# Fitting an antibody to the helices of valine–tRNA ligase

The starting design is an antibody Fv, a heavy and a light variable domain, set against a mostly helical segment of valine–tRNA ligase from Enterobacteriaceae. Every structure and binding effect described here is inferred by computation, and none has been observed experimentally.

Target: MTKIIDGAELLIPMAGLINKDDELARLAKEVAKIEGEISRIENKLSNEGFVARAPEAVIAKEREKLDGYAEAKAKLIEQQAVIAAL

Starting design: VH: DVQLQESGPGLVKPSQSLSLTCTVTGYSITNAGQWNWIRQFPGNELEWMGYINYGGGTVYNPSLKSRISITRDTSKNQFFLQLNPVTTEDTATYYCARFSAYSLTLDYWGQGTLVTVSA VL: DIKMTQSPSLMSASPGEKVTMTCSASSSILSVYWYQQKPRSSPKPWIYLTSRLVSGVPARFSGSGSGTSYSLTISSMEAEDAATYYCQQRDDNSSTFGAGTKLEIK

Computed backbone of the complex, before any changes:
Amino acid sequence: MTKIIDGAELLIPMAGLINKDDELARLAKEVAKIEGEISRIENKLSNEGFVARAPEAVIAKEREKLDGYAEAKAKLIEQQAVIAAL
Amino acid sequence: DVQLQESGPGLVKPSQSLSLTCTVTGYSITNAGQWNWIRQFPGNELEWMGYINYGGGTVYNPSLKSRISITRDTSKNQFFLQLNPVTTEDTATYYCARFSAYSLTLDYWGQGTLVTVSA
Amino acid sequence: DIKMTQSPSLMSASPGEKVTMTCSASSSILSVYWYQQKPRSSPKPWIYLTSRLVSGVPARFSGSGSGTSYSLTISSMEAEDAATYYCQQRDDNSSTFGAGTKLEIK
Repeated sequence: MTKIIDGAELLIPMAGLINKDDELARLAKEVAKIEGEISRIENKLSNEGFVARAPEAVIAKEREKLDGYAEAKAKLIEQQAVIAAL
Repeated sequence: DVQLQESGPGLVKPSQSLSLTCTVTGYSITNAGQWNWIRQFPGNELEWMGYINYGGGTVYNPSLKSRISITRDTSKNQFFLQLNPVTTEDTATYYCARFSAYSLTLDYWGQGTLVTVSA
Repeated sequence: DIKMTQSPSLMSASPGEKVTMTCSASSSILSVYWYQQKPRSSPKPWIYLTSRLVSGVPARFSGSGSGTSYSLTISSMEAEDAATYYCQQRDDNSSTFGAGTKLEIK
């Protein structure tokens, strides 16, 4: 009786680990994709030829994209921490 | 709030290695940015030494290329300077600083640490 | 390696005077970056991309130039502007600074 109840309790953690692993893998893929986008923008904005010649509005638009991706990455990292702690 | 702080020995003998640590708080060095070392000589001249970026790539001042190494420990949110060998001409205040594509400047600097190279 | 030469190395100005300091590059560069440093402090970004003021920099500051010749101008000197100003190029991997112009208040 107690072992059957313990077996049911153990199944709950195993089901959580299966969902946890799938969700962590999905989040890791999303983070990697966002890191690629951030890298593209950083390389562009670190290019002196681009930033020295671009209108201020164009630079501002790239900064807005960078802000958006940085915020999205931070949220995904936060979600990863929550899922990892389950 | 991003903060950088240099640490390490203040006195190094000629022909030995200079090793410094920059500890970053309030921002992960893997998120974005170029993480720079810059030094200021006793006559106040500034020299950019190199950086390690958010992905671990390095760029060095060609004048230092044979002597410099910049590395990091992402688990401690730290990056490091090694300059080997040193001479008395390497006596300077050493700063770590972030270049941000967001600001397009070296926007956060440490307070600096004086390193004296003397026998 | 692109050498940056700042002139003058030392200057002084009375409150209200116009101040101009120069930064020359050994070969043509696309833009220049200026930093302000006060005693016992690390440098602060001041002007980027030749003419764009960093947030919080007073409007009396301006930057200009192209090619090999660049300048920083203060339209009307204030006591708080006394500092050393450094120019920097970032066109190549050497990323060099000028030797600085020390500006004192009279």

Numbering is sequential along each chain. Binder residues are marked heavy or light, and all others belong to the target. Heavy CDR1 and CDR2 meet S39, E42 and K73, while heavy CDR3 reaches L45, V51, R63 and D67. The light chain covers E48, V51, A52 and E56. Each variant is built on, and compared with, the best design so far, called the template.

## Around E48 and E42

Light S31 hydrogen-bonds to E48. What happens with light S31→L?

Result: The variant underperforms in silico, and no reliable pose emerges. A bulky hydrocarbon probably suits this spot beside a carboxylate less well than a small polar group.

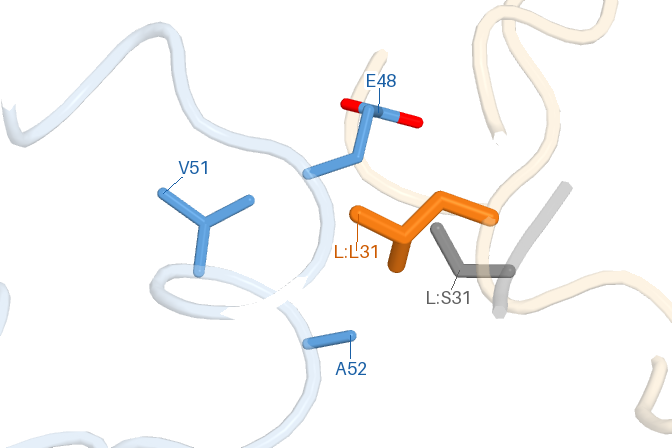
Light S31→L near target E48, V51 and A52, with the old side chain gray, the new one orange and target residues blue. These views use one predicted model apiece and draw its polar contacts as dashes; some don't hold up in repeat predictions, and the text doesn't count them.

Heavy Y54 hydrogen-bonds to S39 and rests against S39 and E42. How does heavy Y54→R fare?

Result: Arginine outperforms tyrosine in silico and joins the template. It keeps the S39 bond, lies along I38 and E42, and forms salt bridges with E35 and E42. Pairing with these acids apparently outweighs having the positive K73 nearby.

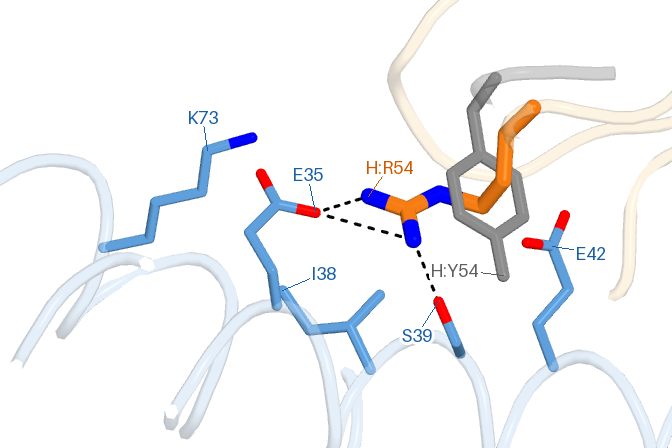
Heavy Y54→R with target E35, I38, S39, E42 and K73.

Heavy G33 bonds to E42 through its backbone, and light L30 leans on E48, A52 and R53. What comes of heavy G33→S + light L30→G?

Result: The pair underperforms in silico. The serine only grazes E42, and the glycine only grazes A52. Either the missing bond or the lost packing could be responsible.

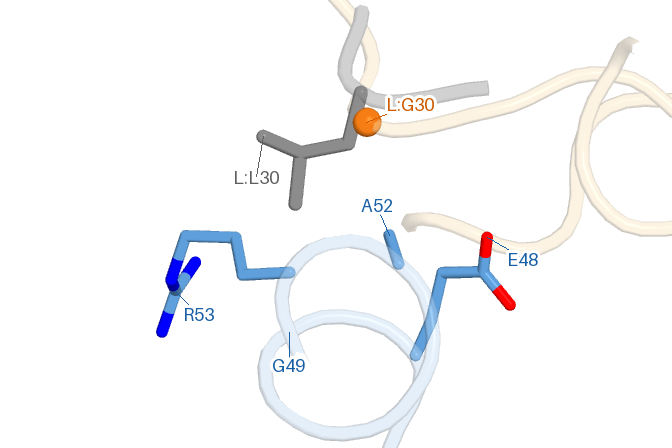
Light L30→G with target E48, G49, A52 and R53.

## The surface from S39 to S46

Heavy Q34 just brushes E42 and S46, and heavy G55 has no steady contact. What about heavy Q34→F + heavy G55→L?

Result: This variant outperforms the template in silico and replaces it. Heavy F34 settles against E42 and S46, and heavy L55 against S39, although heavy R54 loses its S39 bond and E42 packing. Covering more of the helix probably helps, but the credit cannot be divided.

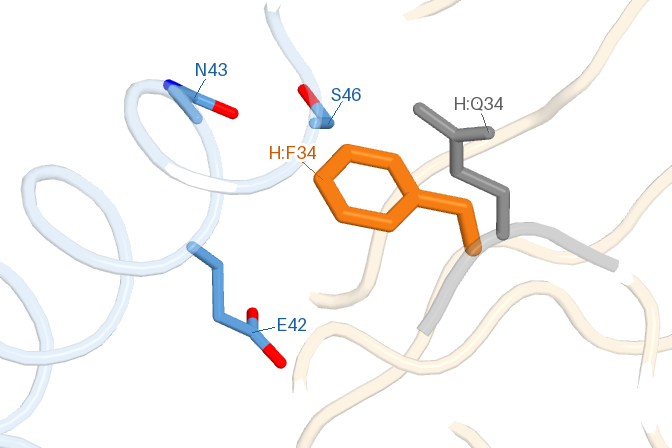
Heavy Q34→F with target E42, N43 and S46.

Heavy F34 now covers E42 and S46, while light R52 packs and forms a salt bridge with E56. Where does heavy F34→H + light R52→Y lead?

Result: In silico, it underperforms. Histidine retains E42 and bonds to N43 but no longer covers S46, and tyrosine touches E56 without pairing charges. Heavy R54 also loses its E42 salt bridge, so weaker charge pairing may contribute.

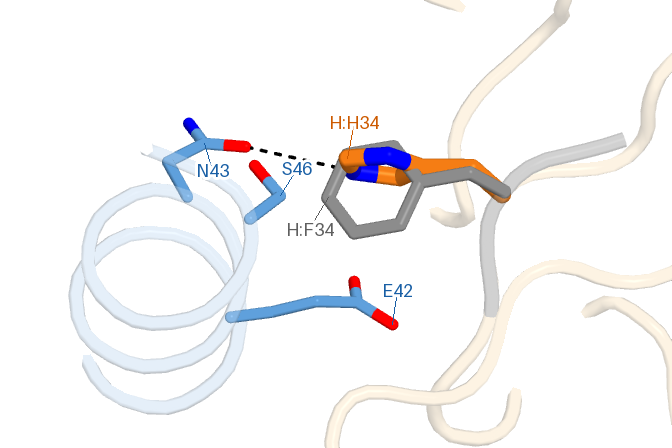
Heavy F34→H with target E42, N43 and S46.

Light L49 sits against V51 and A52. With heavy F34 still on E42 and S46, what does heavy F34→L + light L49→V do?

Result: The variant underperforms by a wide margin in silico and has no dependable pose. Both replacements are hydrophobic but smaller, which suggests that shape and reach matter at one or both sites.

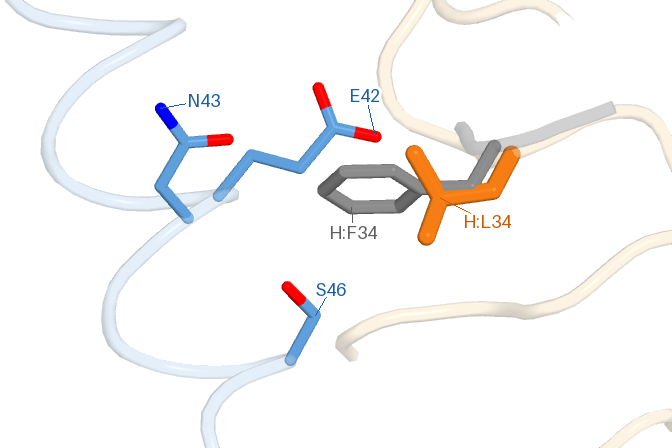
Heavy F34→L with target E42, N43 and S46.

Heavy G33 and heavy F34 both meet E42, by backbone and ring respectively. How does heavy G33→S + heavy F34→Q compare?

Result: It underperforms the template in silico. The backbone bond survives and glutamine bonds to S46, but the ring's packing is gone, as is that of heavy L55 on S39. A polar contact may be a poor trade for that coverage, though the serine could also cost something.

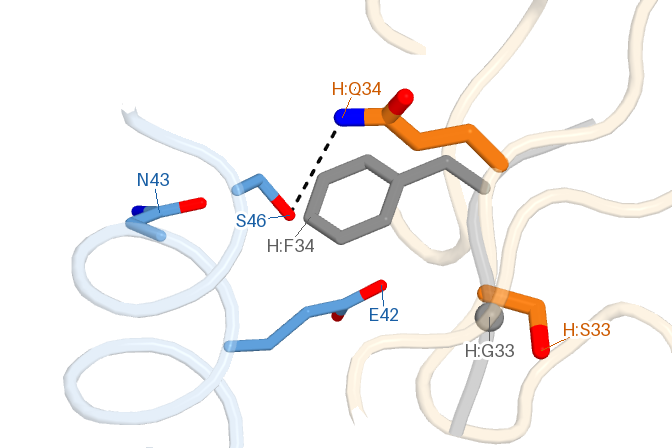
Heavy G33→S + heavy F34→Q with target E42, N43 and S46.

## Heavy CDR3 and the light-chain edge

Heavy Y102 lies against R63, L66 and D67, bonding to D67 and, through its backbone, to R63. Light L49 covers V51 and A52. What follows from heavy Y102→F + light L49→Q?

Result: The pair underperforms badly in silico. Without the hydroxyl, the D67 bond disappears. Glutamine touches V51 and bonds to its backbone but leaves A52, and heavy L104 loses V51. Removing a polar group beside an acid and adding one at a hydrophobic patch are both plausible costs.

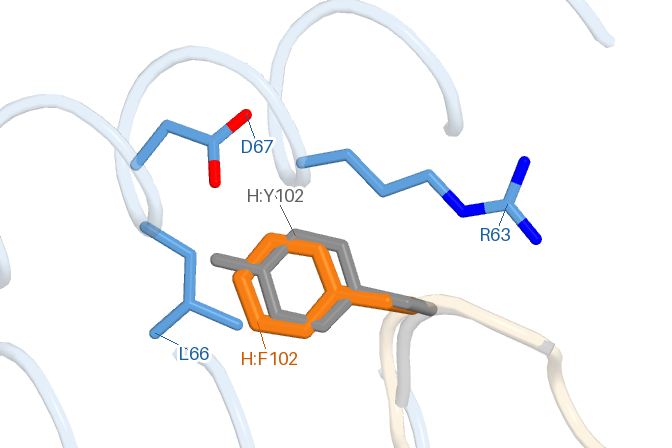
Heavy Y102→F with target R63, L66 and D67.

Heavy F99 rests on S46, and light L30 on E48, A52 and R53. What is the effect of heavy F99→W + light L30→I?

Result: The variant outperforms in silico and becomes the template. Tryptophan spans L45 and S46, while isoleucine keeps only E48. Elsewhere, heavy A32 reaches L66, heavy T30 bonds to K73 and heavy R54 regains S39, but light S31 loses its E48 bond and heavy L55 loosens. The larger ring is a plausible source of the gain, although neither edit is tested alone.

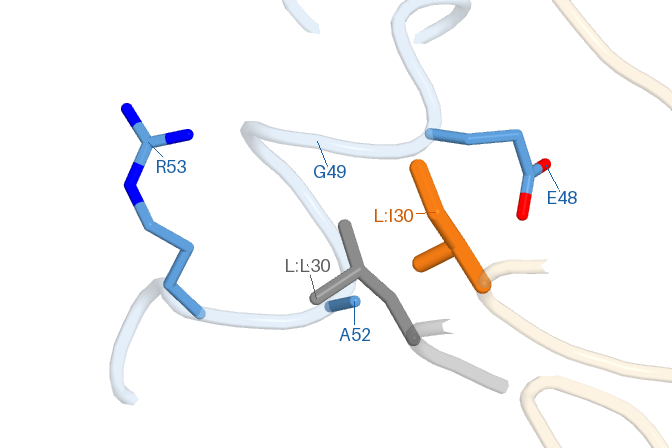
Light L30→I with target E48, G49, A52 and R53.

## The charged side chains of the target

Heavy R54 pairs with E35 and E42, and light I30 leans on E48. What about heavy R54→L + light I30→H?

Result: In silico this underperforms severely, yielding no trustworthy pose. Leucine cannot form salt bridges, a likely cost given the earlier gain from arginine, but the histidine may contribute too.

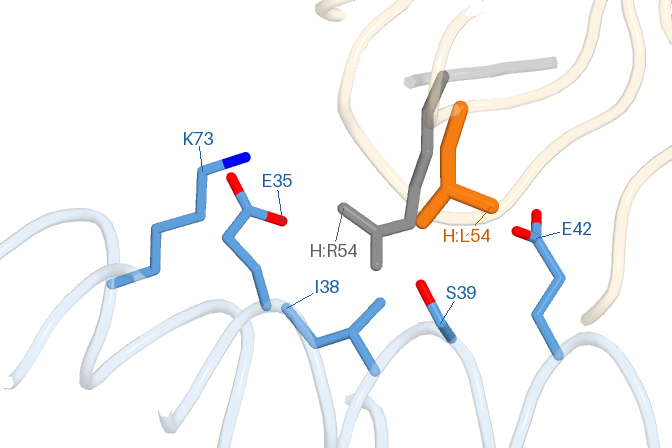
Heavy R54→L, laid onto the template's pose, with target E35, I38, S39, E42 and K73.

Heavy N31 now only skims K73, while heavy G33 keeps its backbone bond to E42. How does heavy N31→W + heavy G33→N do?

Result: It underperforms markedly in silico. Tryptophan finds no steady partner, and asparagine preserves the backbone bond. Light R90 loses the packing and salt bridge it has with E48 in the template, but the local contacts do not explain why.

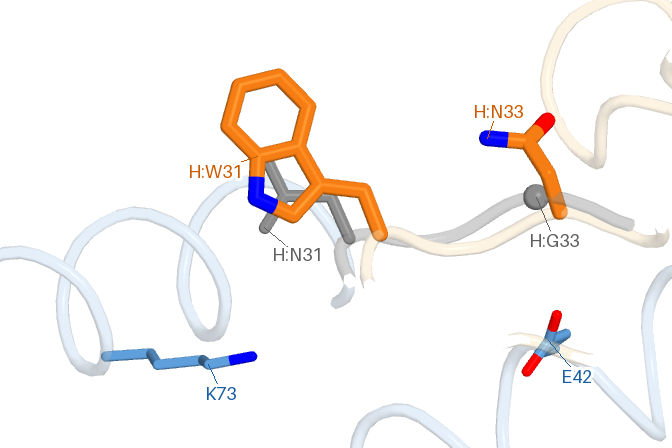
Heavy N31→W + heavy G33→N with target E42 and K73.

Light R90 bonds to the S46 backbone and both packs and pairs with E48, while light D92 hardly reaches N47. What happens with light R90→Y + light D92→Y?

Result: The variant greatly underperforms in silico, and its placement is uncertain. Losing the positive partner of E48 is a likely cause, though the added rings might also crowd the loop.

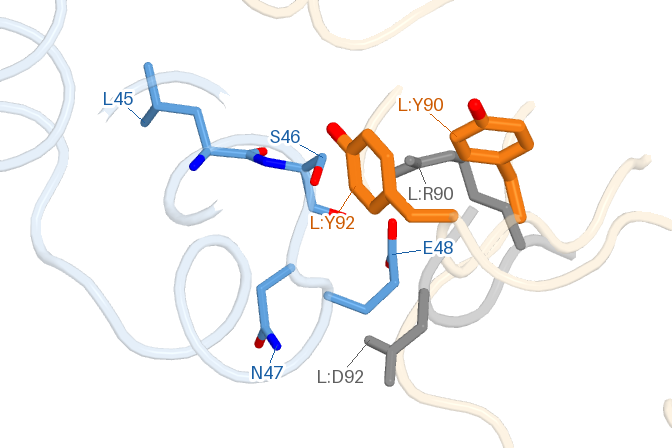
Light R90→Y + light D92→Y, laid onto the template's pose, with target L45, S46, N47 and E48.

## Along the stretch from E35 to E48

Heavy F34 still lies across E42 and S46. What does heavy F34→N do on its own?

Result: Asparagine underperforms phenylalanine in silico. It scarcely reaches E42, and light R90 loses its hold on S46 and E48. This isolated edit supports the inference that the ring helps seat the interface.

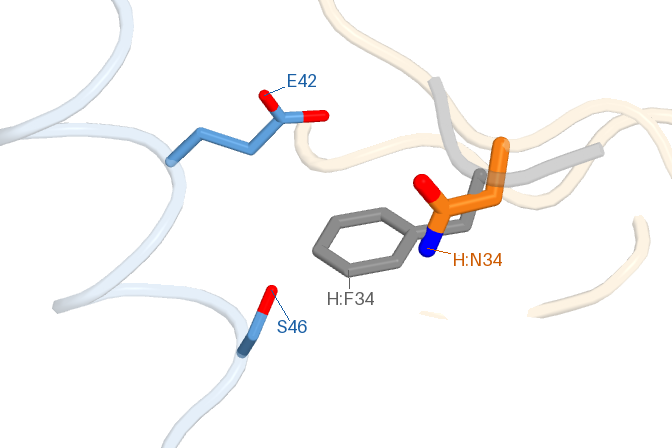
Heavy F34→N with target E42 and S46.

Heavy G33 bonds to E42, and light S31 now only brushes E48 and A52. Where does heavy G33→N + light S31→I land?

Result: The pair underperforms heavily in silico. Isoleucine packs against E48, but asparagine loses the backbone bond, and heavy A32, F34 and L104 slip off L66, E42 and V51 respectively. Extra bulk at either small position may disturb the fit.

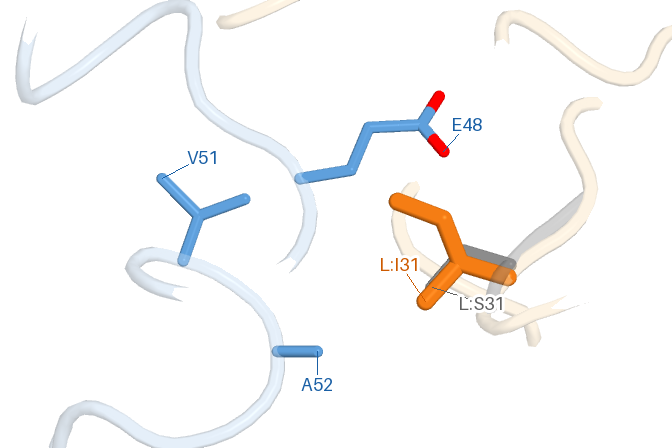
Light S31→I with target E48, V51 and A52.

Heavy L55 lightly touches E35 and S39, and light N93 has no lasting contact. What comes of heavy L55→N + light N93→S?

Result: This variant underperforms in silico. Asparagine bonds to S39 and serine remains uninvolved, while heavy R54 loses its E42 salt bridge and light R90 its S46 bond. The new bond may not repay those losses.

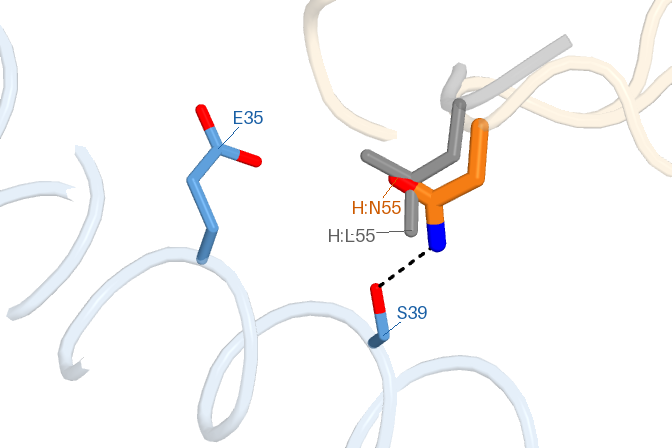
Heavy L55→N with target E35 and S39.

## The whole interface

The best design carries heavy Q34→F + heavy Y54→R + heavy G55→L + heavy F99→W + light L30→I. It far outperforms the start in silico, with moderate confidence in its predicted interface.

Final design: VH: DVQLQESGPGLVKPSQSLSLTCTVTGYSITNAGFWNWIRQFPGNELEWMGYINRLGGTVYNPSLKSRISITRDTSKNQFFLQLNPVTTEDTATYYCARWSAYSLTLDYWGQGTLVTVSA VL: DIKMTQSPSLMSASPGEKVTMTCSASSSIISVYWYQQKPRSSPKPWIYLTSRLVSGVPARFSGSGSGTSYSLTISSMEAEDAATYYCQQRDDNSSTFGAGTKLEIK

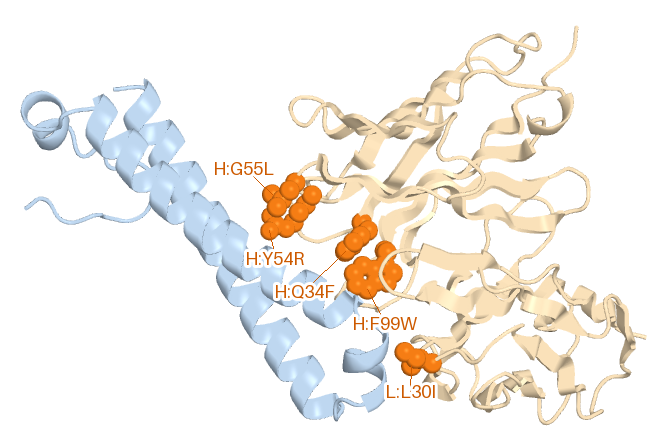
The final complex, with the target pale blue, the binder pale orange and side chains that differ from the start as orange spheres.

What does this target want? The predictions favor positive side chains facing its acids: heavy R54 at E35 and E42, light R90 at E48, and light R52 at E56. They favor aromatic rings against its helices: heavy F34 over E42 and S46, heavy W99 over L45 and S46, and heavy Y102 over L66, with a hydroxyl for D67. Leucines at heavy 104 and light 49 cover V51, while light I30 and Y33 meet E48. Support is most direct for heavy R54 and F34, where single edits isolate the effect.

The predictions discourage removing those charges, swapping packing side chains for smaller or more polar ones, and putting bulky hydrophobes at light 31. They also favor keeping glycine at heavy 33, although it is only ever changed alongside another edit.